The starting design is a 125-residue nanobody (VHH) set against a DUF38 domain-containing protein from Caenorhabditis, possibly just one domain of it.

Target sequence: MQLESTKDWDLYLDRCPDLGVGFARKFMDIDVNIRSSLNFGSVSNETIDDFIERMGDLKIFDRTDALVRFETNNPEKHMIMKKFERRQYSREHRFVMVVVSADIEASQYDNYLFG

Starting nanobody: QVQLVESGGGSVQAGGSLRLSCAASGRTSDIDDMAWFRQAPGKERENVAVILLDDGITYYAESVKGRFTISRDNAKNTVYLQMNSLKPEDTAVYYCAAKTSDDFRFMRPEYYNYWGQGTQVTVSS

Computed backbone of the complex, before any changes:
């Protein structure tokens, strides 16, 4: 079944007007492959808490000021979203989200997000 | 335009320590990130550690977290890799690399523009 369609998504956007909510819901719904990812920018200093609020009811497995790990519709897959900043690039605030195995440890987050 | 020279490699017994150095010269103001990669015989080159030069934030491969530390000399264009609690599986050629692009996937080798010649680290059991 999963071999019948391409579910490897690797998206880089300059801006995302809904803070990535539409893509997050899409990734949750269509069972995209591990390491499918989205990177997008924000100039309004939006936060992970803003994302969580906009998503509504969301089962969260890990949360910090800059990171959230949450459910997908596949119990074997989770999503991680992290906010990071590069001062060298005009204080650009970026978000990266990635699909991961539900079994990963927190020590693996950076490898999935930036690897 | 950028040259990277590694030093500090060698042979050590398991449980030992080594410190690698990487001196950057040339047009070093263009460098965004510096990293260490390694390649064992028959394996793909893999990230070991990254330092973002703008704020000093560091990232590590899972296999070396808690054992290796990447750092830089504030007064010089030199980065270091302190390797503690070394294991035979750490045996590899270690490469220093520099990245001038703004790509966020700074743990992937294909985004690095400049590479050193490599230095051999051998850990015997």
């Amino acid at each position: 079944m999963q071999l019948e369609s391409t579910k490897d998504w690797d998206l880089y956007l300059d801006r995302c007007p809904d803070l990535g909510v539409g893509f997050a819901r899409k990734f949750m719904d269509i069972d995209v492959n591990i390491r499918s990812s989205l990177n997008f920018g924000s100039v309004s200093n939006e936060t992970i808490d803003d994302f969580i609020e906009r998503m509504g009811d969301l089962k969260i497995f890990d949360r910090t000021d800059a990171l959230v790990r949450f459910e997908t519709n596949n119990p074997e897959k989770h999503m991680i979203m992290k906010k990071f900043e590069r001062r060298q690039y005009s204080r650009e605030h970026r978000f990266v989200m990635v699909v991961v195995s539900a079994d990963i440890e927190a020590s693996q987050y950076d490898n999935y997000l930036f690897g | 335009q950028v040259q990277l020279v590694e030093s500090g490699g060698g042979s050590v017994q398991a449980g030992g320590s080594l410190r690698l150095s990487c001196a950057a010269s040339g047009r070093t103001s263009d460098i965004d990130d510096m990293a260490w990669f390694r390649q064992a015989p028959g394996k793909e080159r893999e990230n070991v550690a990254v330092i973002l030069l703008d704020d000093g934030i560091t990232y590590y491969a899972e296999s070396v977290k808690g054992r290796f530390t990447i750092s830089r000399d504030n007064a010089k264009n030199t980065v270091y890799l302190q390797m503690n609690s070394l294991k035979p599986e750490d045996t590899a050629v270690y490469y220093c690399a520099a990245k001038t692009s703004d790509d966020f996937r700074f743990m992937r080798p294909e985004y690095y523009n400049y590479w050193g010649q490599g230095t051999q680290v051998t850990v015997s059991s």

Every structure and binding effect described here is computed, not measured in a laboratory. Numbering runs sequentially along each chain and follows no antibody scheme.

The nanobody's CDR3 lays Phe104 against target Tyr12, Asn39, Phe84 and Val96, rests Phe106 and Met107 on target Phe114, and pairs Arg105 with target Asp10. Asp33 in CDR1 and Asp54 in CDR2 form salt bridges with target Arg86, while framework Glu62 and Lys65 hydrogen-bond to target Ser107. This design is the first baseline, meaning the best so far, and a change is carried forward only if its design does better.

## D54E+F106N

Is D54E+F106N predicted to bind more strongly or more weakly than the baseline? More weakly. Binder Asp54 pairs with target Arg86 and hydrogen-bonds to the backbone of Arg87 and Gln88, while binder Phe106 lies against target Phe114. Glutamate lengthens the acid's reach, and asparagine replaces a ring with a small amide. The variant has no reliable pose, and either change could be responsible.

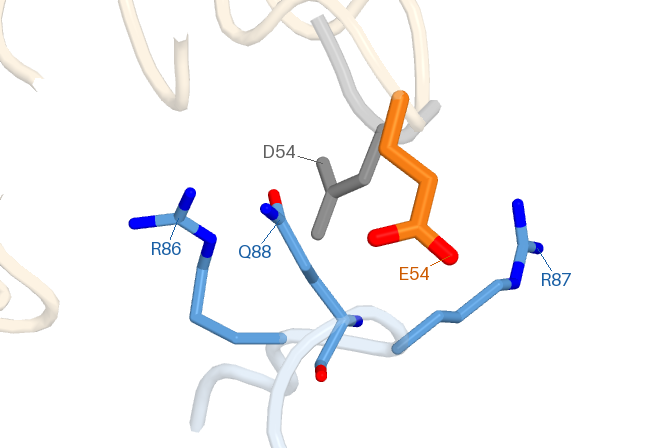
D54E laid onto the earlier pose, with the old side chain gray, the new one orange, and target Arg86, Arg87 and Gln88 blue. Throughout, dashed lines are the polar contacts of just the one model drawn; the text follows the consensus of the predictions, so the two can differ.

## R105K

Is it true, as a colleague thinks, that R105K binds more poorly than the baseline? Yes, according to the prediction. Binder Arg105 forms a salt bridge with target Asp10 and a hydrogen bond with Ser37. Lysine keeps the charge but lacks arginine's broad hydrogen-bonding tip, which may matter in this setting. Its own contacts are uncertain.

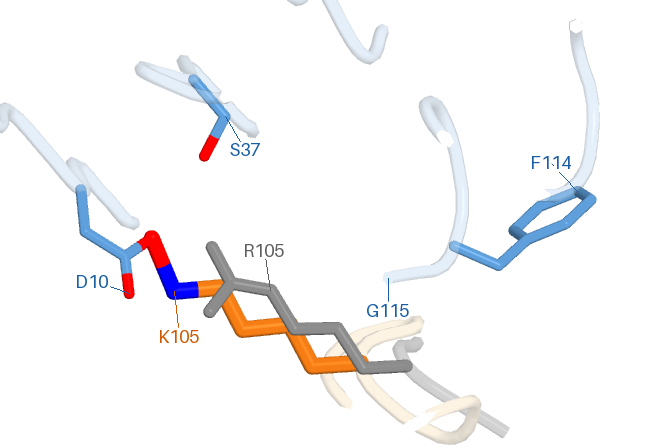
R105K beside target Asp10, Ser37, Phe114 and Gly115.

## Y59P

Plainly, does Y59P help or harm binding? It harms predicted binding. Tyr59 in CDR2 leans on Asp110 and Phe114 in a helical stretch of the target. Proline removes the aromatic surface and constrains the backbone. Either could cost binding, though no dependable pose shows which.

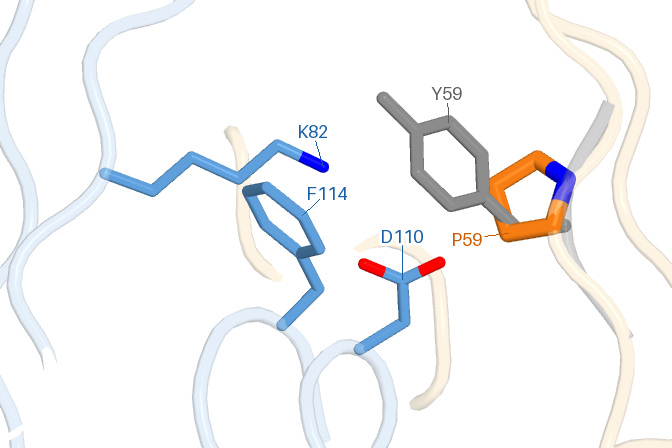
Y59P laid onto the earlier pose near target Lys82, Asp110 and Phe114.

## S101D

Is S101D a stronger or weaker binder than the baseline? Weaker, as modelled. Ser101 in CDR3 has no lasting contact with the target, and the variant cannot be placed reliably, so contacts do not explain the result. Another acid beside binder Asp102 and Asp103 might disturb the loop.

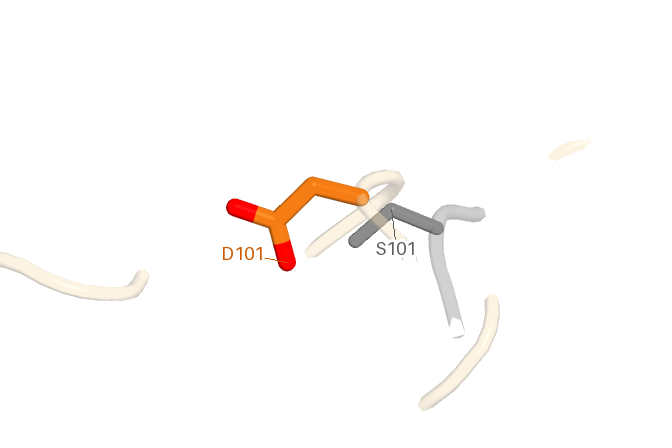
S101D, with no target residue close enough to be drawn.

## R108G

A colleague expects R108G to bind more strongly; does the prediction agree? No, it points to weaker binding. Arg108 in CDR3 rests against target Gly115. Glycine removes the side chain and frees the backbone, which may explain why the variant finds no settled position.

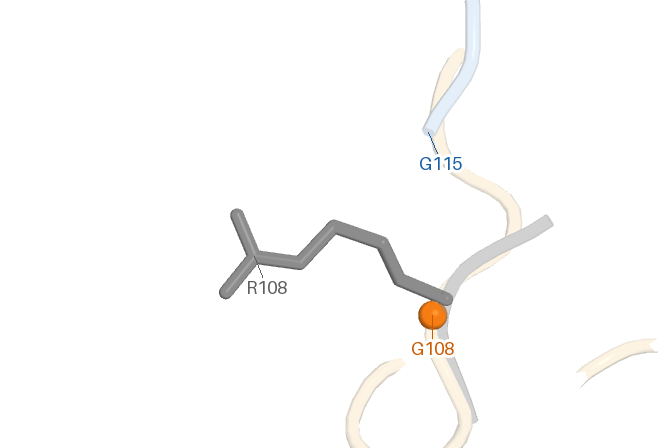
R108G laid onto the earlier pose beside target Gly115.

## F104Q

Does F104Q help or harm? It is predicted to harm binding. Binder Phe104 covers Tyr12, Asn39, Phe84 and Val96 on the target's strands. This patch is largely nonpolar and probably offers a glutamine amide little in return for shedding water. Where the glutamine would sit is unresolved.

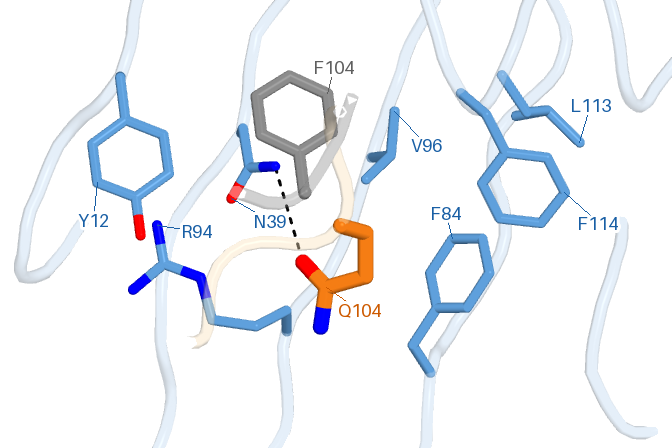
F104Q among target residues including Tyr12, Asn39, Phe84 and Val96.

## Y59R+M107A

Does Y59R+M107A come out stronger or weaker than the baseline? Its computed binding is weaker. Binder Tyr59 and Met107 both touch target Phe114, and Met107 also shares a backbone hydrogen bond with it. Arginine could in principle pair with target Asp110, but no trustworthy pose supports that. Poorer cover for Phe114 is plausible, with neither change isolated.

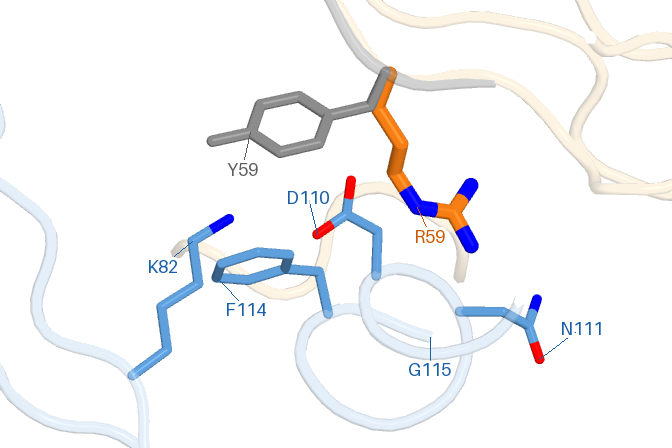
Y59R laid onto the earlier pose near target Lys82, Asp110, Asn111 and Phe114.

## Y59K+F106V

Does Y59K+F106V bind more poorly, as a colleague supposes? Yes, it is predicted to. The rings of binder Tyr59 and Phe106 both meet target Phe114. A flexible lysine and a short valine probably enclose it less well, although the new arrangement is unclear and their effects cannot be separated.

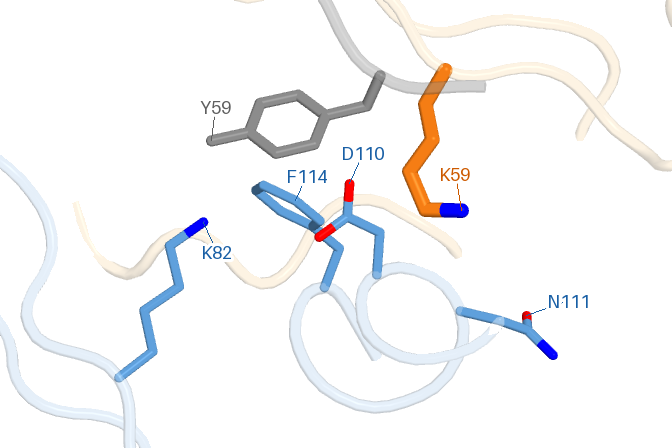
Y59K beside target Lys82, Asp110, Asn111 and Phe114.

## F106N

On its own, does F106N help or harm? It harms modelled binding. Binder Phe106 offers target Phe114 a broad nonpolar face that asparagine presumably cannot supply, and no firm pose emerges. F106N is thus unfavorable without D54E, whose own effect remains unknown.

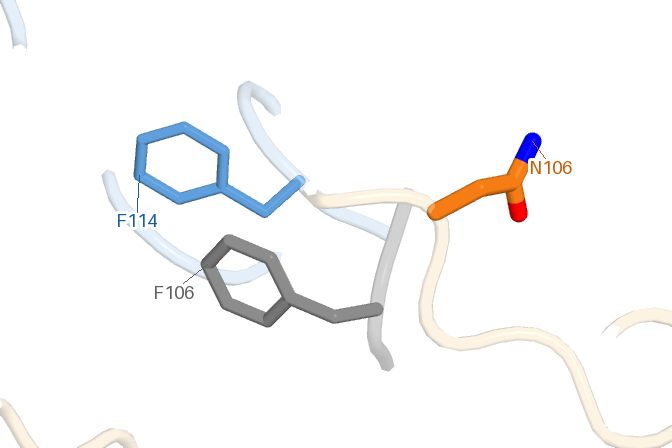
F106N laid onto the earlier pose beside target Phe114.

## K99G

Is K99G a stronger or weaker binder than the baseline? Stronger in the prediction, and it becomes the baseline. Lys99 in CDR3 holds a positive charge near target Arg86. Glycine makes no stable contact, so the gain probably comes from relieving repulsion, perhaps aided by a freer loop.

The pose also shifts. Binder Asp103 now touches target Tyr12, and binder Phe104 leaves target Asn39. Hydrogen bonds are lost from binder Asp32 to target Gln88 and from binder Asp54 to the backbone of target Arg87.

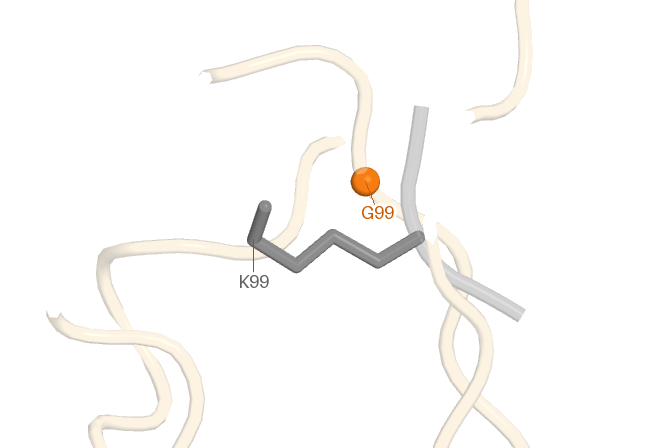
K99G, with no target residue near enough to be drawn.

## F106I+M107G

Is a colleague justified in expecting stronger binding from F106I+M107G? No, predicted binding is far weaker. In this baseline, binder Phe106 and Met107 each press on target Phe114 and hydrogen-bond to it backbone to backbone. Losing the ring and the methionine side chain may leave that pairing unsupported, though the variant has no reliable pose to confirm it.

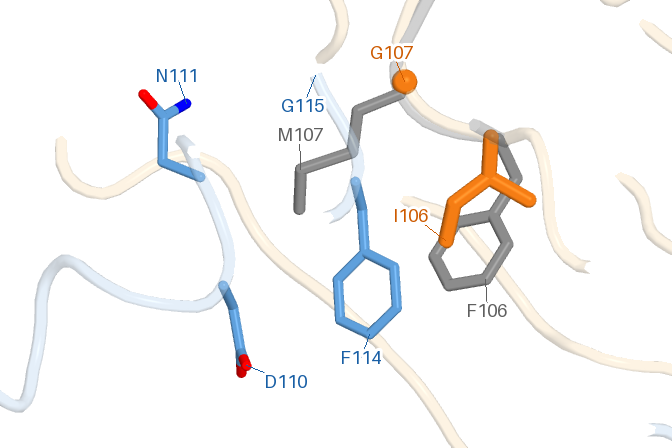
F106I+M107G laid onto the earlier pose near target Asp110, Asn111, Phe114 and Gly115.

## F106W

Put simply, does F106W help or harm? It harms computed binding. Tryptophan keeps the aromatic character with which binder Phe106 meets target Phe114, yet its placement is uncertain. Since the smaller, polar asparagine also loses, this position seems to need a particular shape as well as a nonpolar surface.

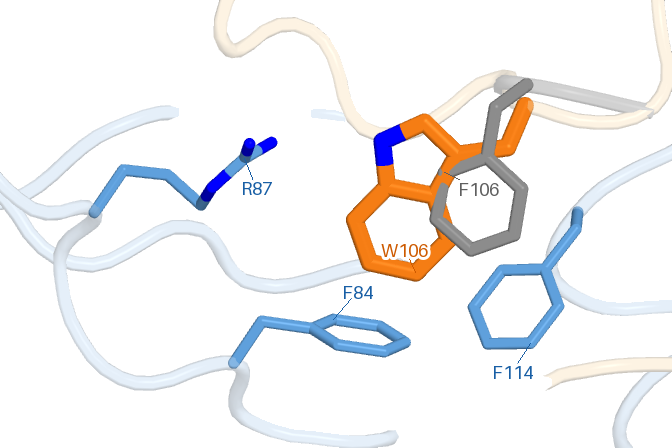
F106W beside target Phe84, Arg87 and Phe114.

## R108P

Is R108P stronger or weaker than the baseline? It is predicted to be far weaker. Binder Arg108 now forms a salt bridge with target Asp10, and both touches Gly115 and hydrogen-bonds to its backbone. Proline can supply neither polar interaction and may bend the loop. As with glycine, no clear pose results, suggesting that the arginine side chain itself matters.

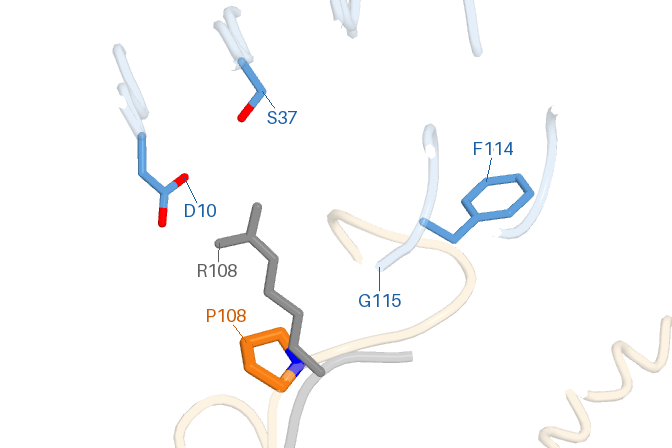
R108P laid onto the earlier pose near target Asp10, Ser37, Phe114 and Gly115.

## D33L

Is it true, as a colleague thinks, that D33L binds more poorly? Yes, far more poorly in the prediction. Binder Asp33 forms salt bridges with Arg86 and Arg87 in a target loop. Leucine is similarly branched but uncharged, so it probably leaves these arginines without an important partner. The variant's contacts cannot be assigned.

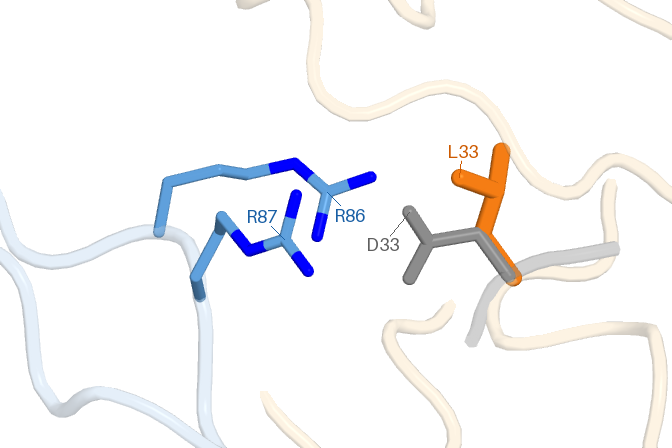
D33L beside target Arg86 and Arg87.

## D103E+F104V

Does D103E+F104V help or harm? It helps predicted binding, and both changes join K99G in the baseline. Binder Glu103 keeps the contact with target Tyr12 but loses Asp103's backbone hydrogen bond to target Asn39. Where binder Phe104 lies against target Phe84, Glu85, Arg86 and Arg94, Val104 meets Asn39, Phe84, Arg94 and Val96.

Binder Leu52 and Phe106 also reach target Phe84, and binder Arg105 gains a hydrogen bond to target Ser37. Valine, nonpolar unlike the earlier glutamine, may suit the patch while making room for its neighbors, but neither change can take sole credit.

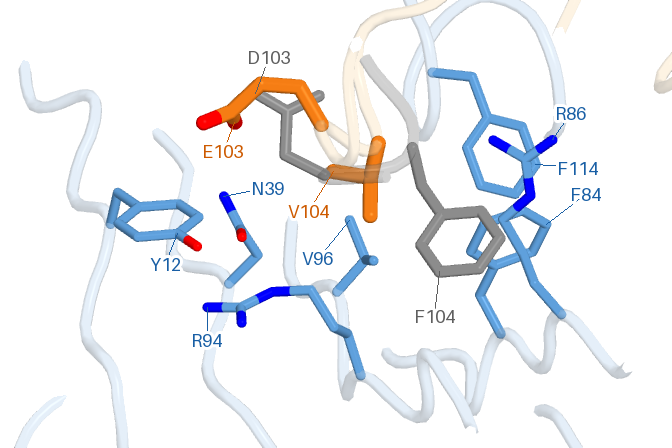
D103E+F104V among target residues including Tyr12, Asn39, Phe84, Arg94 and Val96.

## R105K+M107K

Is R105K+M107K a stronger or weaker binder than the baseline? Far weaker, as computed. Binder Arg105 engages target Asp10, Ser37 and the backbone of Leu113, while binder Met107 lies on target Asn111 and Phe114. A charged lysine may be a poor substitute for methionine against that ring, but this design has no dependable pose and does not separate the changes.

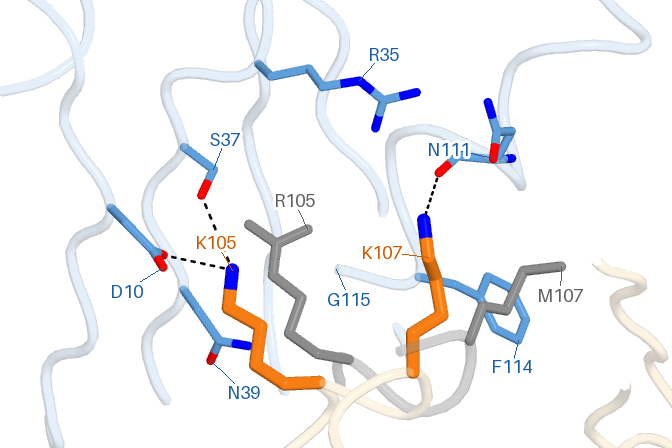
R105K+M107K near target residues including Asp10, Ser37, Asn111 and Phe114.

## F106D

A colleague thinks F106D binds more strongly; is that so? No, modelled binding is far weaker. Binder Phe106 now spans target Phe84 and Phe114, with a backbone hydrogen bond to the latter. Burying an acid between these rings would probably be costly, and the variant settles into no clear position.

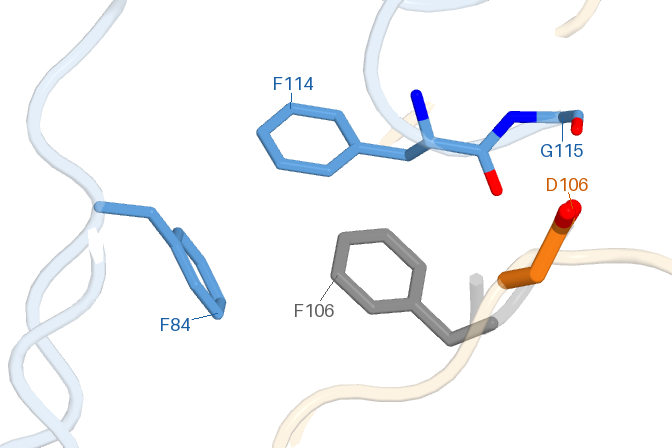
F106D laid onto the earlier pose near target Phe84, Phe114 and Gly115.

## R105K on the current baseline

Does R105K alone help or harm here? It helps predicted binding greatly and is carried forward. Binder Lys105 gives up arginine's links to target Asp10 and Ser37, keeps the hydrogen bond to the Leu113 backbone, and settles against Phe114.

The same change weakens predicted binding in the starting design, so its value depends on the background, which now includes K99G and D103E+F104V. The altered loop may let lysine lay its hydrocarbon stem along the ring. The result also points to M107K as the damaging part of R105K+M107K.

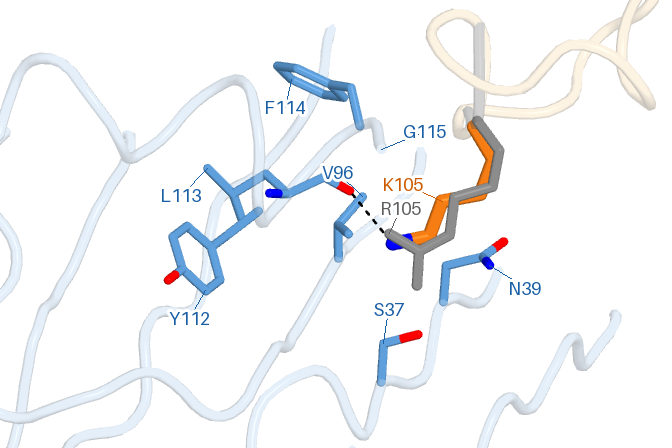
R105K among target residues including Ser37, Leu113 and Phe114.

## E103I

Is E103I stronger or weaker than the baseline? Its predicted binding is weaker. Binder Glu103 rests on target Tyr12, whereas isoleucine only grazes target Arg86. Binder Val104 trades target Phe84 for Phe114, and binder Asp54 gains a hydrogen bond to the backbone of target Arg87. These gains apparently fail to repay the lost packing.

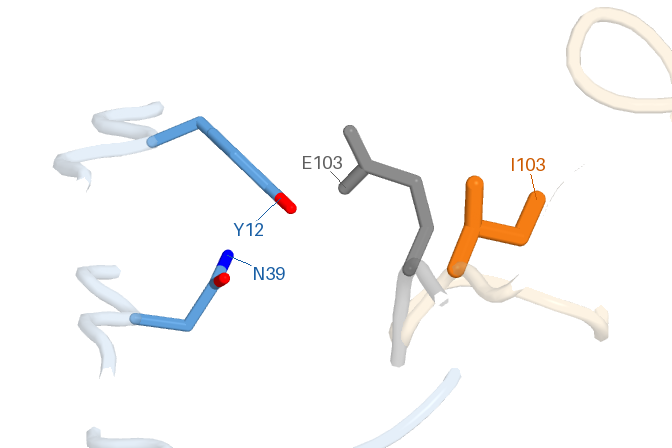
E103I beside target Tyr12 and Asn39.

## What the predictions favor

The best design overall is K99G+D103E+F104V+R105K. It is predicted to bind far better than the start, with a confidently modelled interface.

Final nanobody: QVQLVESGGGSVQAGGSLRLSCAASGRTSDIDDMAWFRQAPGKERENVAVILLDDGITYYAESVKGRFTISRDNAKNTVYLQMNSLKPEDTAVYYCAAGTSDEVKFMRPEYYNYWGQGTQVTVSS

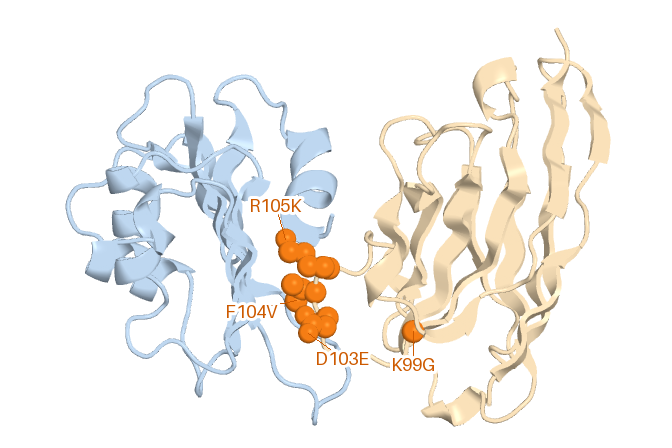
The whole final complex, with the target pale blue, the binder pale orange and the side chains that differ from the start as orange spheres.

The predictions favor a binder that surrounds target Phe114, using Tyr59, Lys105, Phe106 and Met107, with backbone hydrogen bonds from the last two. Binder position 106 does best with phenylalanine, which also reaches target Phe84. On the target's strands, the favored pairing is a compact nonpolar Val104 with Glu103 against target Tyr12. Lysine at binder position 105 is favored only in the altered loop.

Around this core, the predictions favor complementary charges: binder Asp33 and Asp54 facing target Arg86, glycine in place of the nearby Lys99, and binder Arg108 reaching target Asp10 and Gly115. They argue against removing the binder's acid at 33, adding one at 101, or placing proline at 59 or proline or glycine at 108. They also disfavor polar side chains at 104 or 106, tryptophan at 106, and lysine at 107.